# Mutating a nanobody against Daro_0503

Our target was Daro_0503, a bacterial protein of the UPF0102 family. The site centred on a helix and the loop following it, flanked by short stretches of strand and the protein's tail.

The target sequence: MQVKANDTTTARGREAEDRAARHLERGGLRVVERNFRIRGGEIDLICRDGKGLVFVEVRQRSRSDFGGAGASITAGKRRRIVLAAQHYLLGKPDCDCRFDCVLIDGEQLEWIKHAFSADD

The starting nanobody: QVQLQESGGGLVQPGGSLRLSCAASGRTDGITGMSWFRQAPGKEREFVAVALKIGDALFYADSVQGRFTVSRDDAKNTVYLQMNSLKPEDTAVYYCAILVLLSPSRRRNYWGQGTQVTVSA

Residues are numbered sequentially along each chain, without an antibody numbering scheme. Every structure and binding outcome here came from a computer model, and none was measured at the bench.

At the start, the binder's CDR2 lay against the target's Ile38, Arg39 and helix, its framework covered Leu90 and Gly91, and CDR3 ran from the helix to Cys97. A script chose each mutation and applied it to the best design so far.

## 1. Leu58→Phe

Relative to the starting design, Leu58→Phe seemed to strongly disfavor the predicted complex. In CDR2, Leu58 had made a backbone hydrogen bond to the target's Arg39. With phenylalanine, the model could not place the binder reliably, so there were no new contacts to explain the loss. We kept leucine.

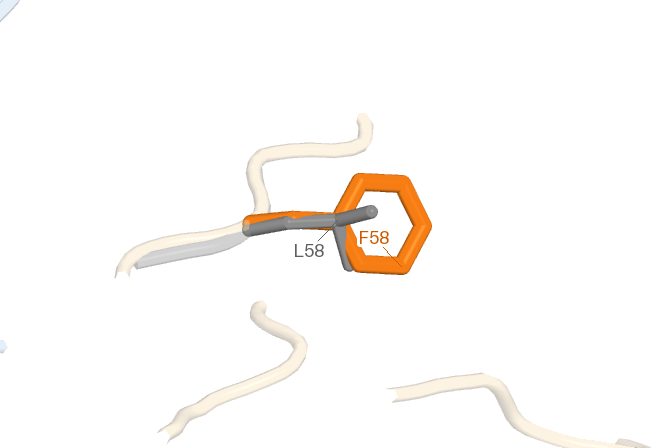
Leu58→Phe, with the old side chain gray and the new one orange; target residues, blue in these close-ups, are too distant to appear here. Dashes in these pictures mark polar contacts in a single prediction; the discussion ignores those that don't recur across predictions.

## 2. Thr32→Val

Thr32→Val made the predicted interaction stronger. This CDR1 residue went from grazing the target's Gln86 to resting against it, and the binder's Leu52 gained contact with Leu83 on the same helix. Valine replaces threonine's hydroxyl with a methyl, which may have allowed a snugger fit in this setting. The variant became the best design so far.

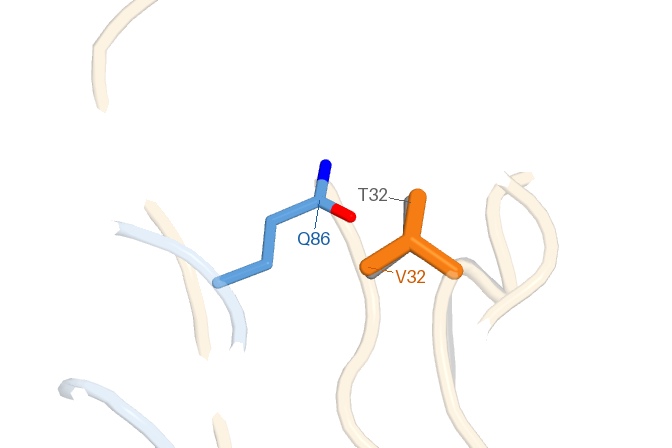
Thr32→Val beside the target's Gln86.

## 3. Pro104→Tyr

With Pro104→Tyr included, the binder was expected to fall far short of the best design so far. The CDR3 proline had only brushed Asp119 in the target's tail, and tyrosine only brushed Ser117 and Asp119. Those faint contacts explain little, though proline restricts the backbone and may have held the loop in shape. Proline stayed.

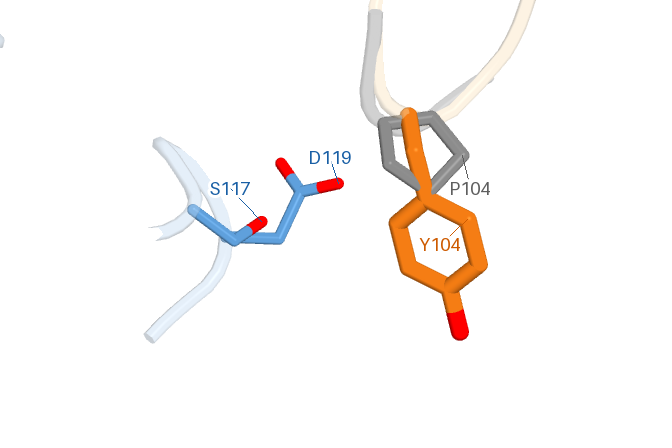
Pro104→Tyr near the target's Ser117 and Asp119.

## 4. Arg106→Val

Per the model, Arg106→Val probably lowered affinity. In CDR3, arginine had formed a salt bridge with the target's Asp96, whereas valine hardly reached Cys95 and Asp96. Elsewhere, the binder's Asn109 gained a backbone hydrogen bond to Asp94, but its Phe47 came away from Leu90. The cost may have reflected that wider shift, so we could not pin it on charge alone. We kept arginine.

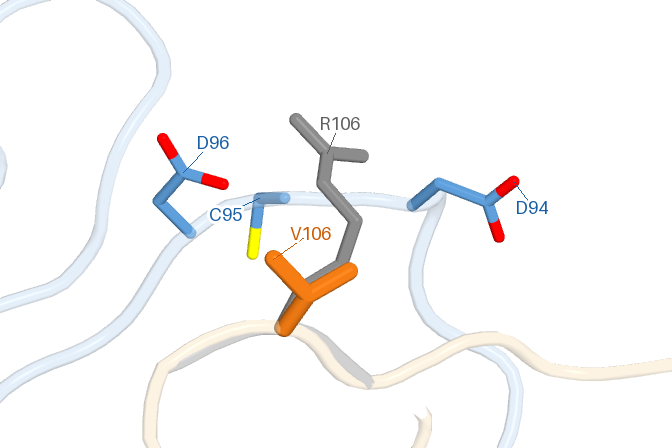
Arg106→Val with the target's Asp94, Cys95 and Asp96.

## 5. Arg108→His

Were the binder to take on Arg108→His, the predicted result would be a loss of binding. This CDR3 arginine had lain against the target's Asp94 and formed a salt bridge with it. Histidine, shorter and mostly neutral, kept the contact but offered a hydrogen bond instead, plausibly a poorer match for the carboxylate. The binder's Leu52 gained contact with His87, while Phe47 again left Leu90. Arginine stayed.

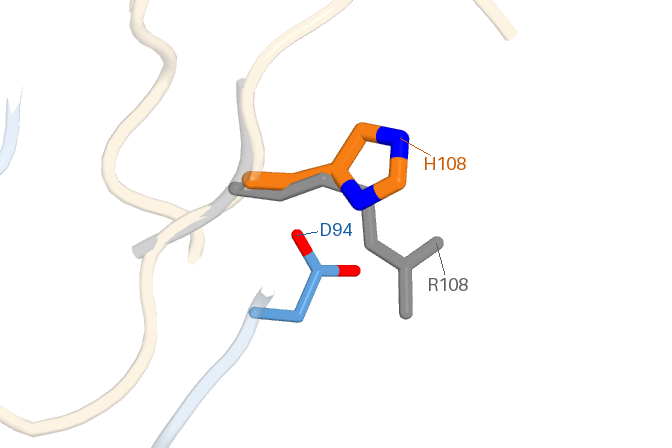
Arg108→His facing the target's Asp94.

## 6. Gly55→Phe

The model suggested that Gly55→Phe might render the binder more potent at binding the target. Glycine, in CDR2, had made no lasting contact. The new ring settled against Arg79, Arg80 and Leu83 on the target's helix, although the binder's Leu52 lost touch with Leu83. Arginine has a long hydrocarbon stem, so these residues probably offered the ring a partly nonpolar surface to bury. We carried this mutation forward with Val32.

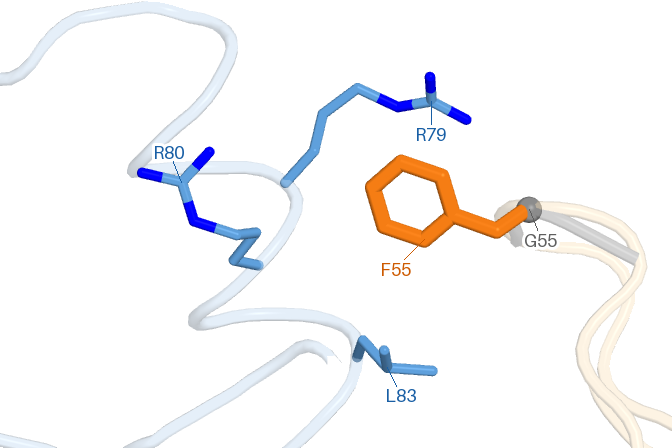
Gly55→Phe with the target's Arg79, Arg80 and Leu83.

## 7. Pro104→Tyr, with Phe55 present

Relative to the best design so far, Pro104→Tyr seemed to disfavor the modelled complex, though less severely than before. Proline had skimmed the target's Ser117 and Asp119, and tyrosine now made real contact with Ser117. That contact apparently could not repay the loss of proline, consistent with a role in shaping CDR3. We left the position alone.

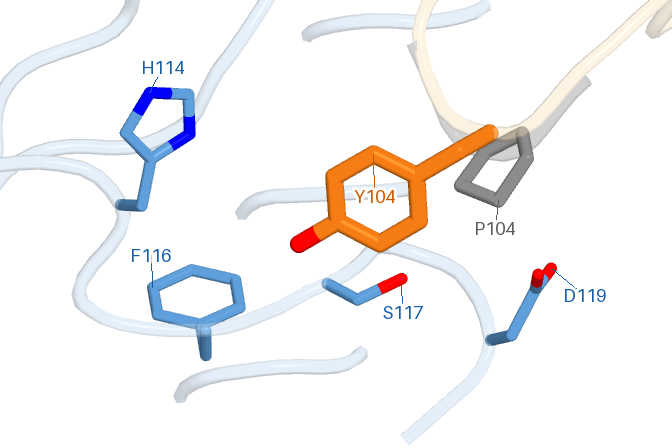
Pro104→Tyr near the target's His114, Phe116, Ser117 and Asp119.

## 8. Ala57→Ile

Ala57→Ile made the predicted interaction much weaker. In CDR2, alanine had scarcely met the target's Leu83, while isoleucine pressed against both Leu83 and Arg39. However, the binder's Phe55 lost Arg80, and its Arg107 lost a backbone hydrogen bond with Cys95. The branched side chain may have acted as a wedge, adding local contact while unsettling the rest. Alanine stayed.

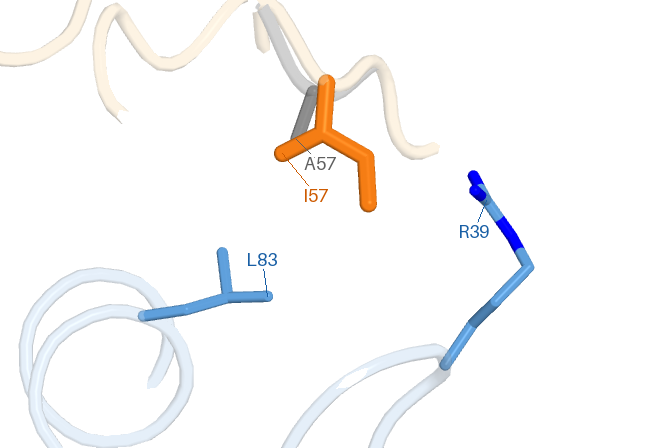
Ala57→Ile with the target's Arg39 and Leu83.

## 9. Arg107→Tyr

As long as Arg107→Tyr was included, the binder was predicted to outbind the best design so far. This CDR3 arginine had lain against the target's Leu89 and Cys97, with its backbone hydrogen-bonded to that of Cys95. Tyrosine kept all this and also leaned on Gln86 and hydrogen-bonded to it. A ring plausibly filled the space between helix and strand better than a flexible, charged chain. Tyr107 joined Val32 and Phe55 in the best design so far.

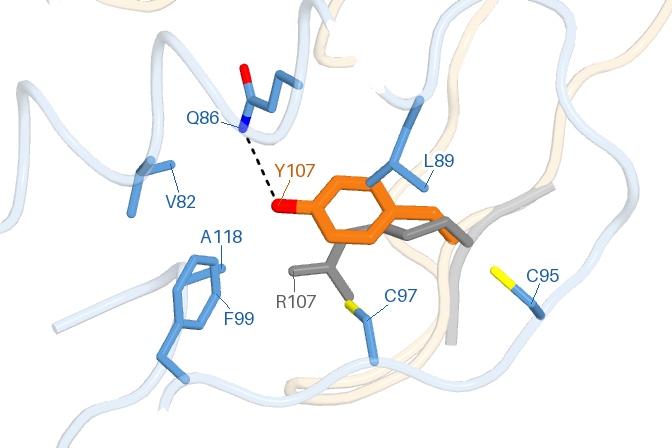
Arg107→Tyr among target residues including Gln86, Leu89, Cys95 and Cys97.

## 10. Ser105→Phe

Per the model, Ser105→Phe probably did not alter affinity. Both residues joined the CDR3 backbone to the backbone of the target's Cys97 by a hydrogen bond. The ring added contact with His114, to no apparent benefit, suggesting that the main chain did the work here. We kept serine.

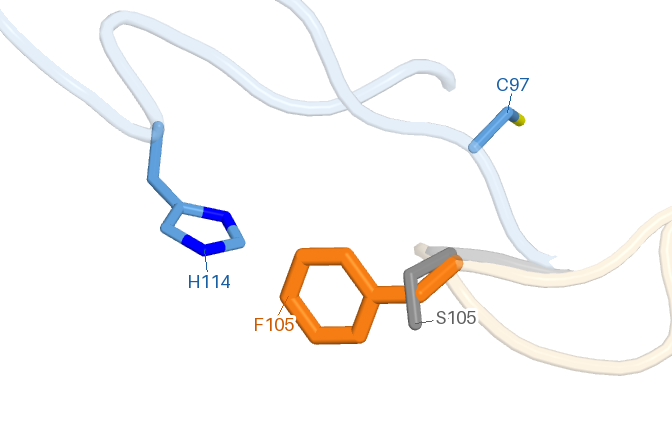
Ser105→Phe beside the target's Cys97 and His114.

## 11. Leu99→Phe

Were the binder to adopt Leu99→Phe, the expected result would be weaker binding. Both side chains at this CDR3 position met the target's Gln86, Leu89 and Leu90. With phenylalanine, though, the binder's Phe47 lost Leu90, and Tyr107 lost its backbone bond to Cys95. Leucine probably filled the space already, so the larger ring displaced its neighbours. Leucine stayed.

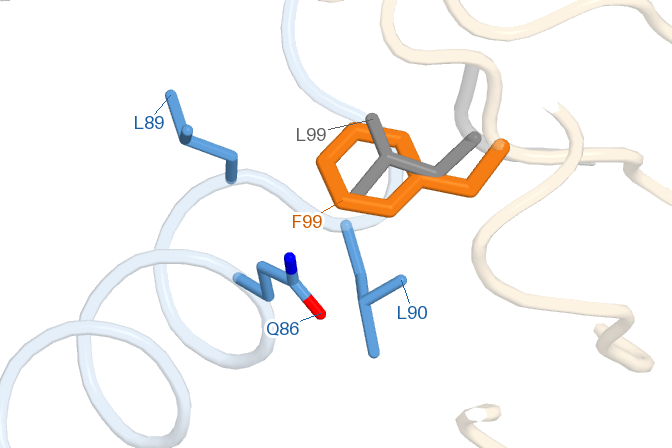
Leu99→Phe against the target's Gln86, Leu89 and Leu90.

## 12. Tyr107→Trp

Tyr107→Trp appeared to leave the binder about equally potent in the prediction. Tryptophan gave up the hydrogen bond to the target's Gln86 but still covered Gln86, Leu89 and Cys97, kept the backbone bond to Cys95, and reached Ala118. Either the extra surface compensated or the lost bond had mattered little. We kept tyrosine.

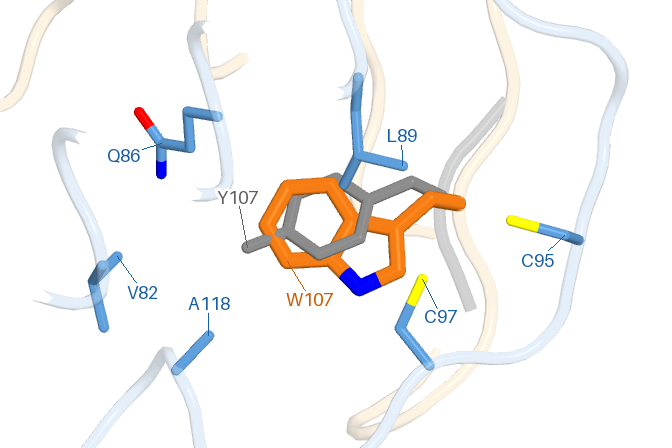
Tyr107→Trp among target residues including Gln86, Leu89, Cys97 and Ala118.

## 13. Tyr107→Asp

Relative to the best design so far, Tyr107→Asp seemed to heavily disfavor the computed complex. Aspartate retained contact with the target's Leu89 but lost Gln86, Cys97 and the backbone bond to Cys95, and the binder's Phe47 left Leu90. A short, negatively charged side chain was probably ill suited to this largely nonpolar spot near the target's own aspartates. Tyrosine stayed.

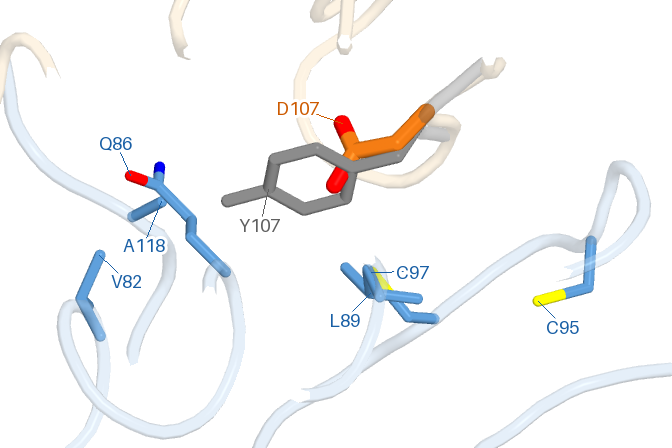
Tyr107→Asp with target residues including Gln86, Leu89, Cys95 and Cys97.

## 14. Arg106→Ile

Arg106→Ile made the predicted interaction neither stronger nor weaker. Arginine by now formed salt bridges with the target's Asp94 and Asp96. Isoleucine only grazed Cys95 and Asp96, and the binder's Tyr107 lost its backbone bond to Cys95. The salt bridges thus looked dispensable here, perhaps because water competes for exposed charges. Unlike the earlier valine, isoleucine left Phe47 on Leu90, although the surrounding design also differed. We kept arginine.

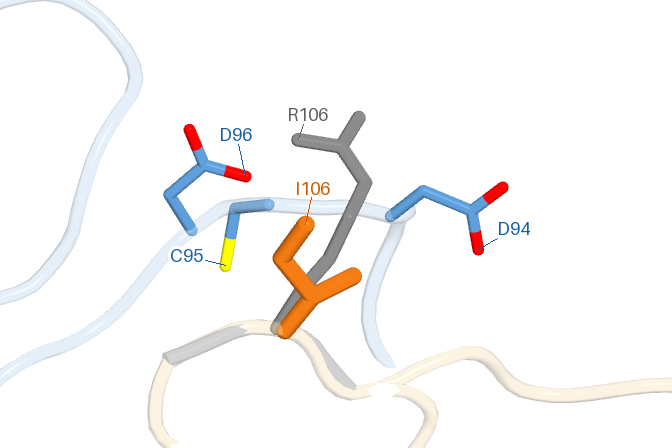
Arg106→Ile with the target's Asp94, Cys95 and Asp96.

## 15. Val32→Thr

With Val32→Thr included, the binder was expected to track the best design so far closely. This undid the earlier CDR1 mutation, but threonine now rested against the target's Gln86 just as valine did. With Phe55 and Tyr107 present, either side chain could apparently hold that contact. Valine stayed.

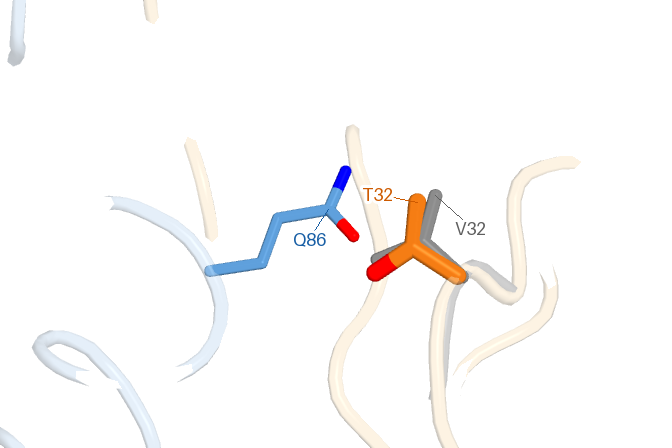
Val32→Thr beside the target's Gln86.

## 16. Tyr107→His

Per the model, Tyr107→His probably left affinity much as it was. Histidine kept a hydrogen bond to the target's Gln86 and contact with Leu89, but lost the broader contact with Gln86 and Cys97 and the backbone bond to Cys95. Taken with tryptophan, this suggested that different rings could serve if they engaged both Gln86 and Leu89. We kept tyrosine.

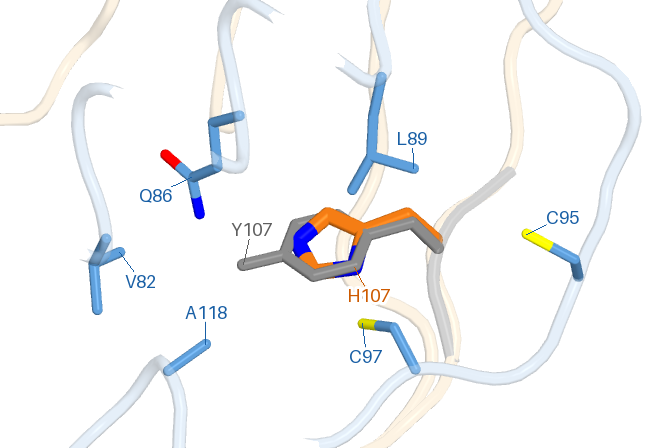
Tyr107→His with target residues including Gln86, Leu89, Cys95 and Cys97.

## What the predictions favored

The best design overall carried Thr32→Val/Gly55→Phe/Arg107→Tyr. It was predicted to bind far better than the starting nanobody, with a confidently modelled interface.

The final sequence: QVQLQESGGGLVQPGGSLRLSCAASGRTDGIVGMSWFRQAPGKEREFVAVALKIFDALFYADSVQGRFTVSRDDAKNTVYLQMNSLKPEDTAVYYCAILVLLSPSRYRNYWGQGTQVTVSA

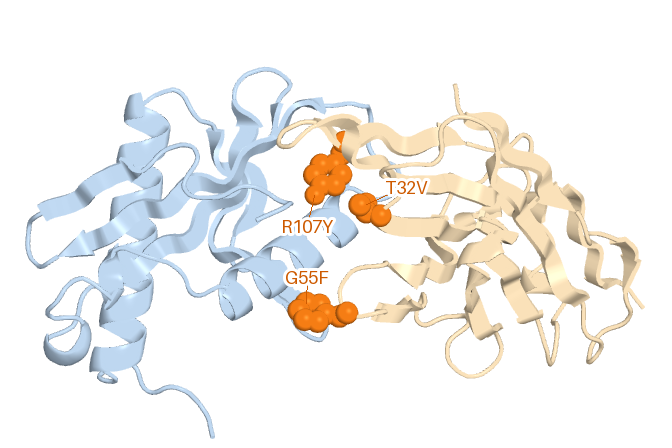
The whole final complex, with the target pale blue, the binder pale orange, and the side chains changed from the start as orange spheres.

The predictions favored covering the target's helix with nonpolar and aromatic side chains: phenylalanine at binder position 55 over Arg79, Arg80 and Leu83, a ring at 107 engaging Gln86 and Leu89, and leucine at 99. Valine at 32 helped early, though threonine later served as well. The binder's Phe37, Phe47, Val50 and Trp111 covered Leu90 and Gly91, while Ile54, Phe59 and Asn109 supplied further contacts; none of these was mutated.

Along CDR3, the model preferred proline at 104 and arginine at 108, opposite the target's Asp94. Position 105 bonded through its backbone and tolerated a ring, and 106 accepted isoleucine in the later design, although valine had cost predicted binding earlier.

The predictions argued against aspartate at 107 and against extra bulk at 57, 58 and 99. Every variant that pulled the binder's Phe47 off the target's Leu90 fared worse, so new contacts looked most useful when they left that patch undisturbed.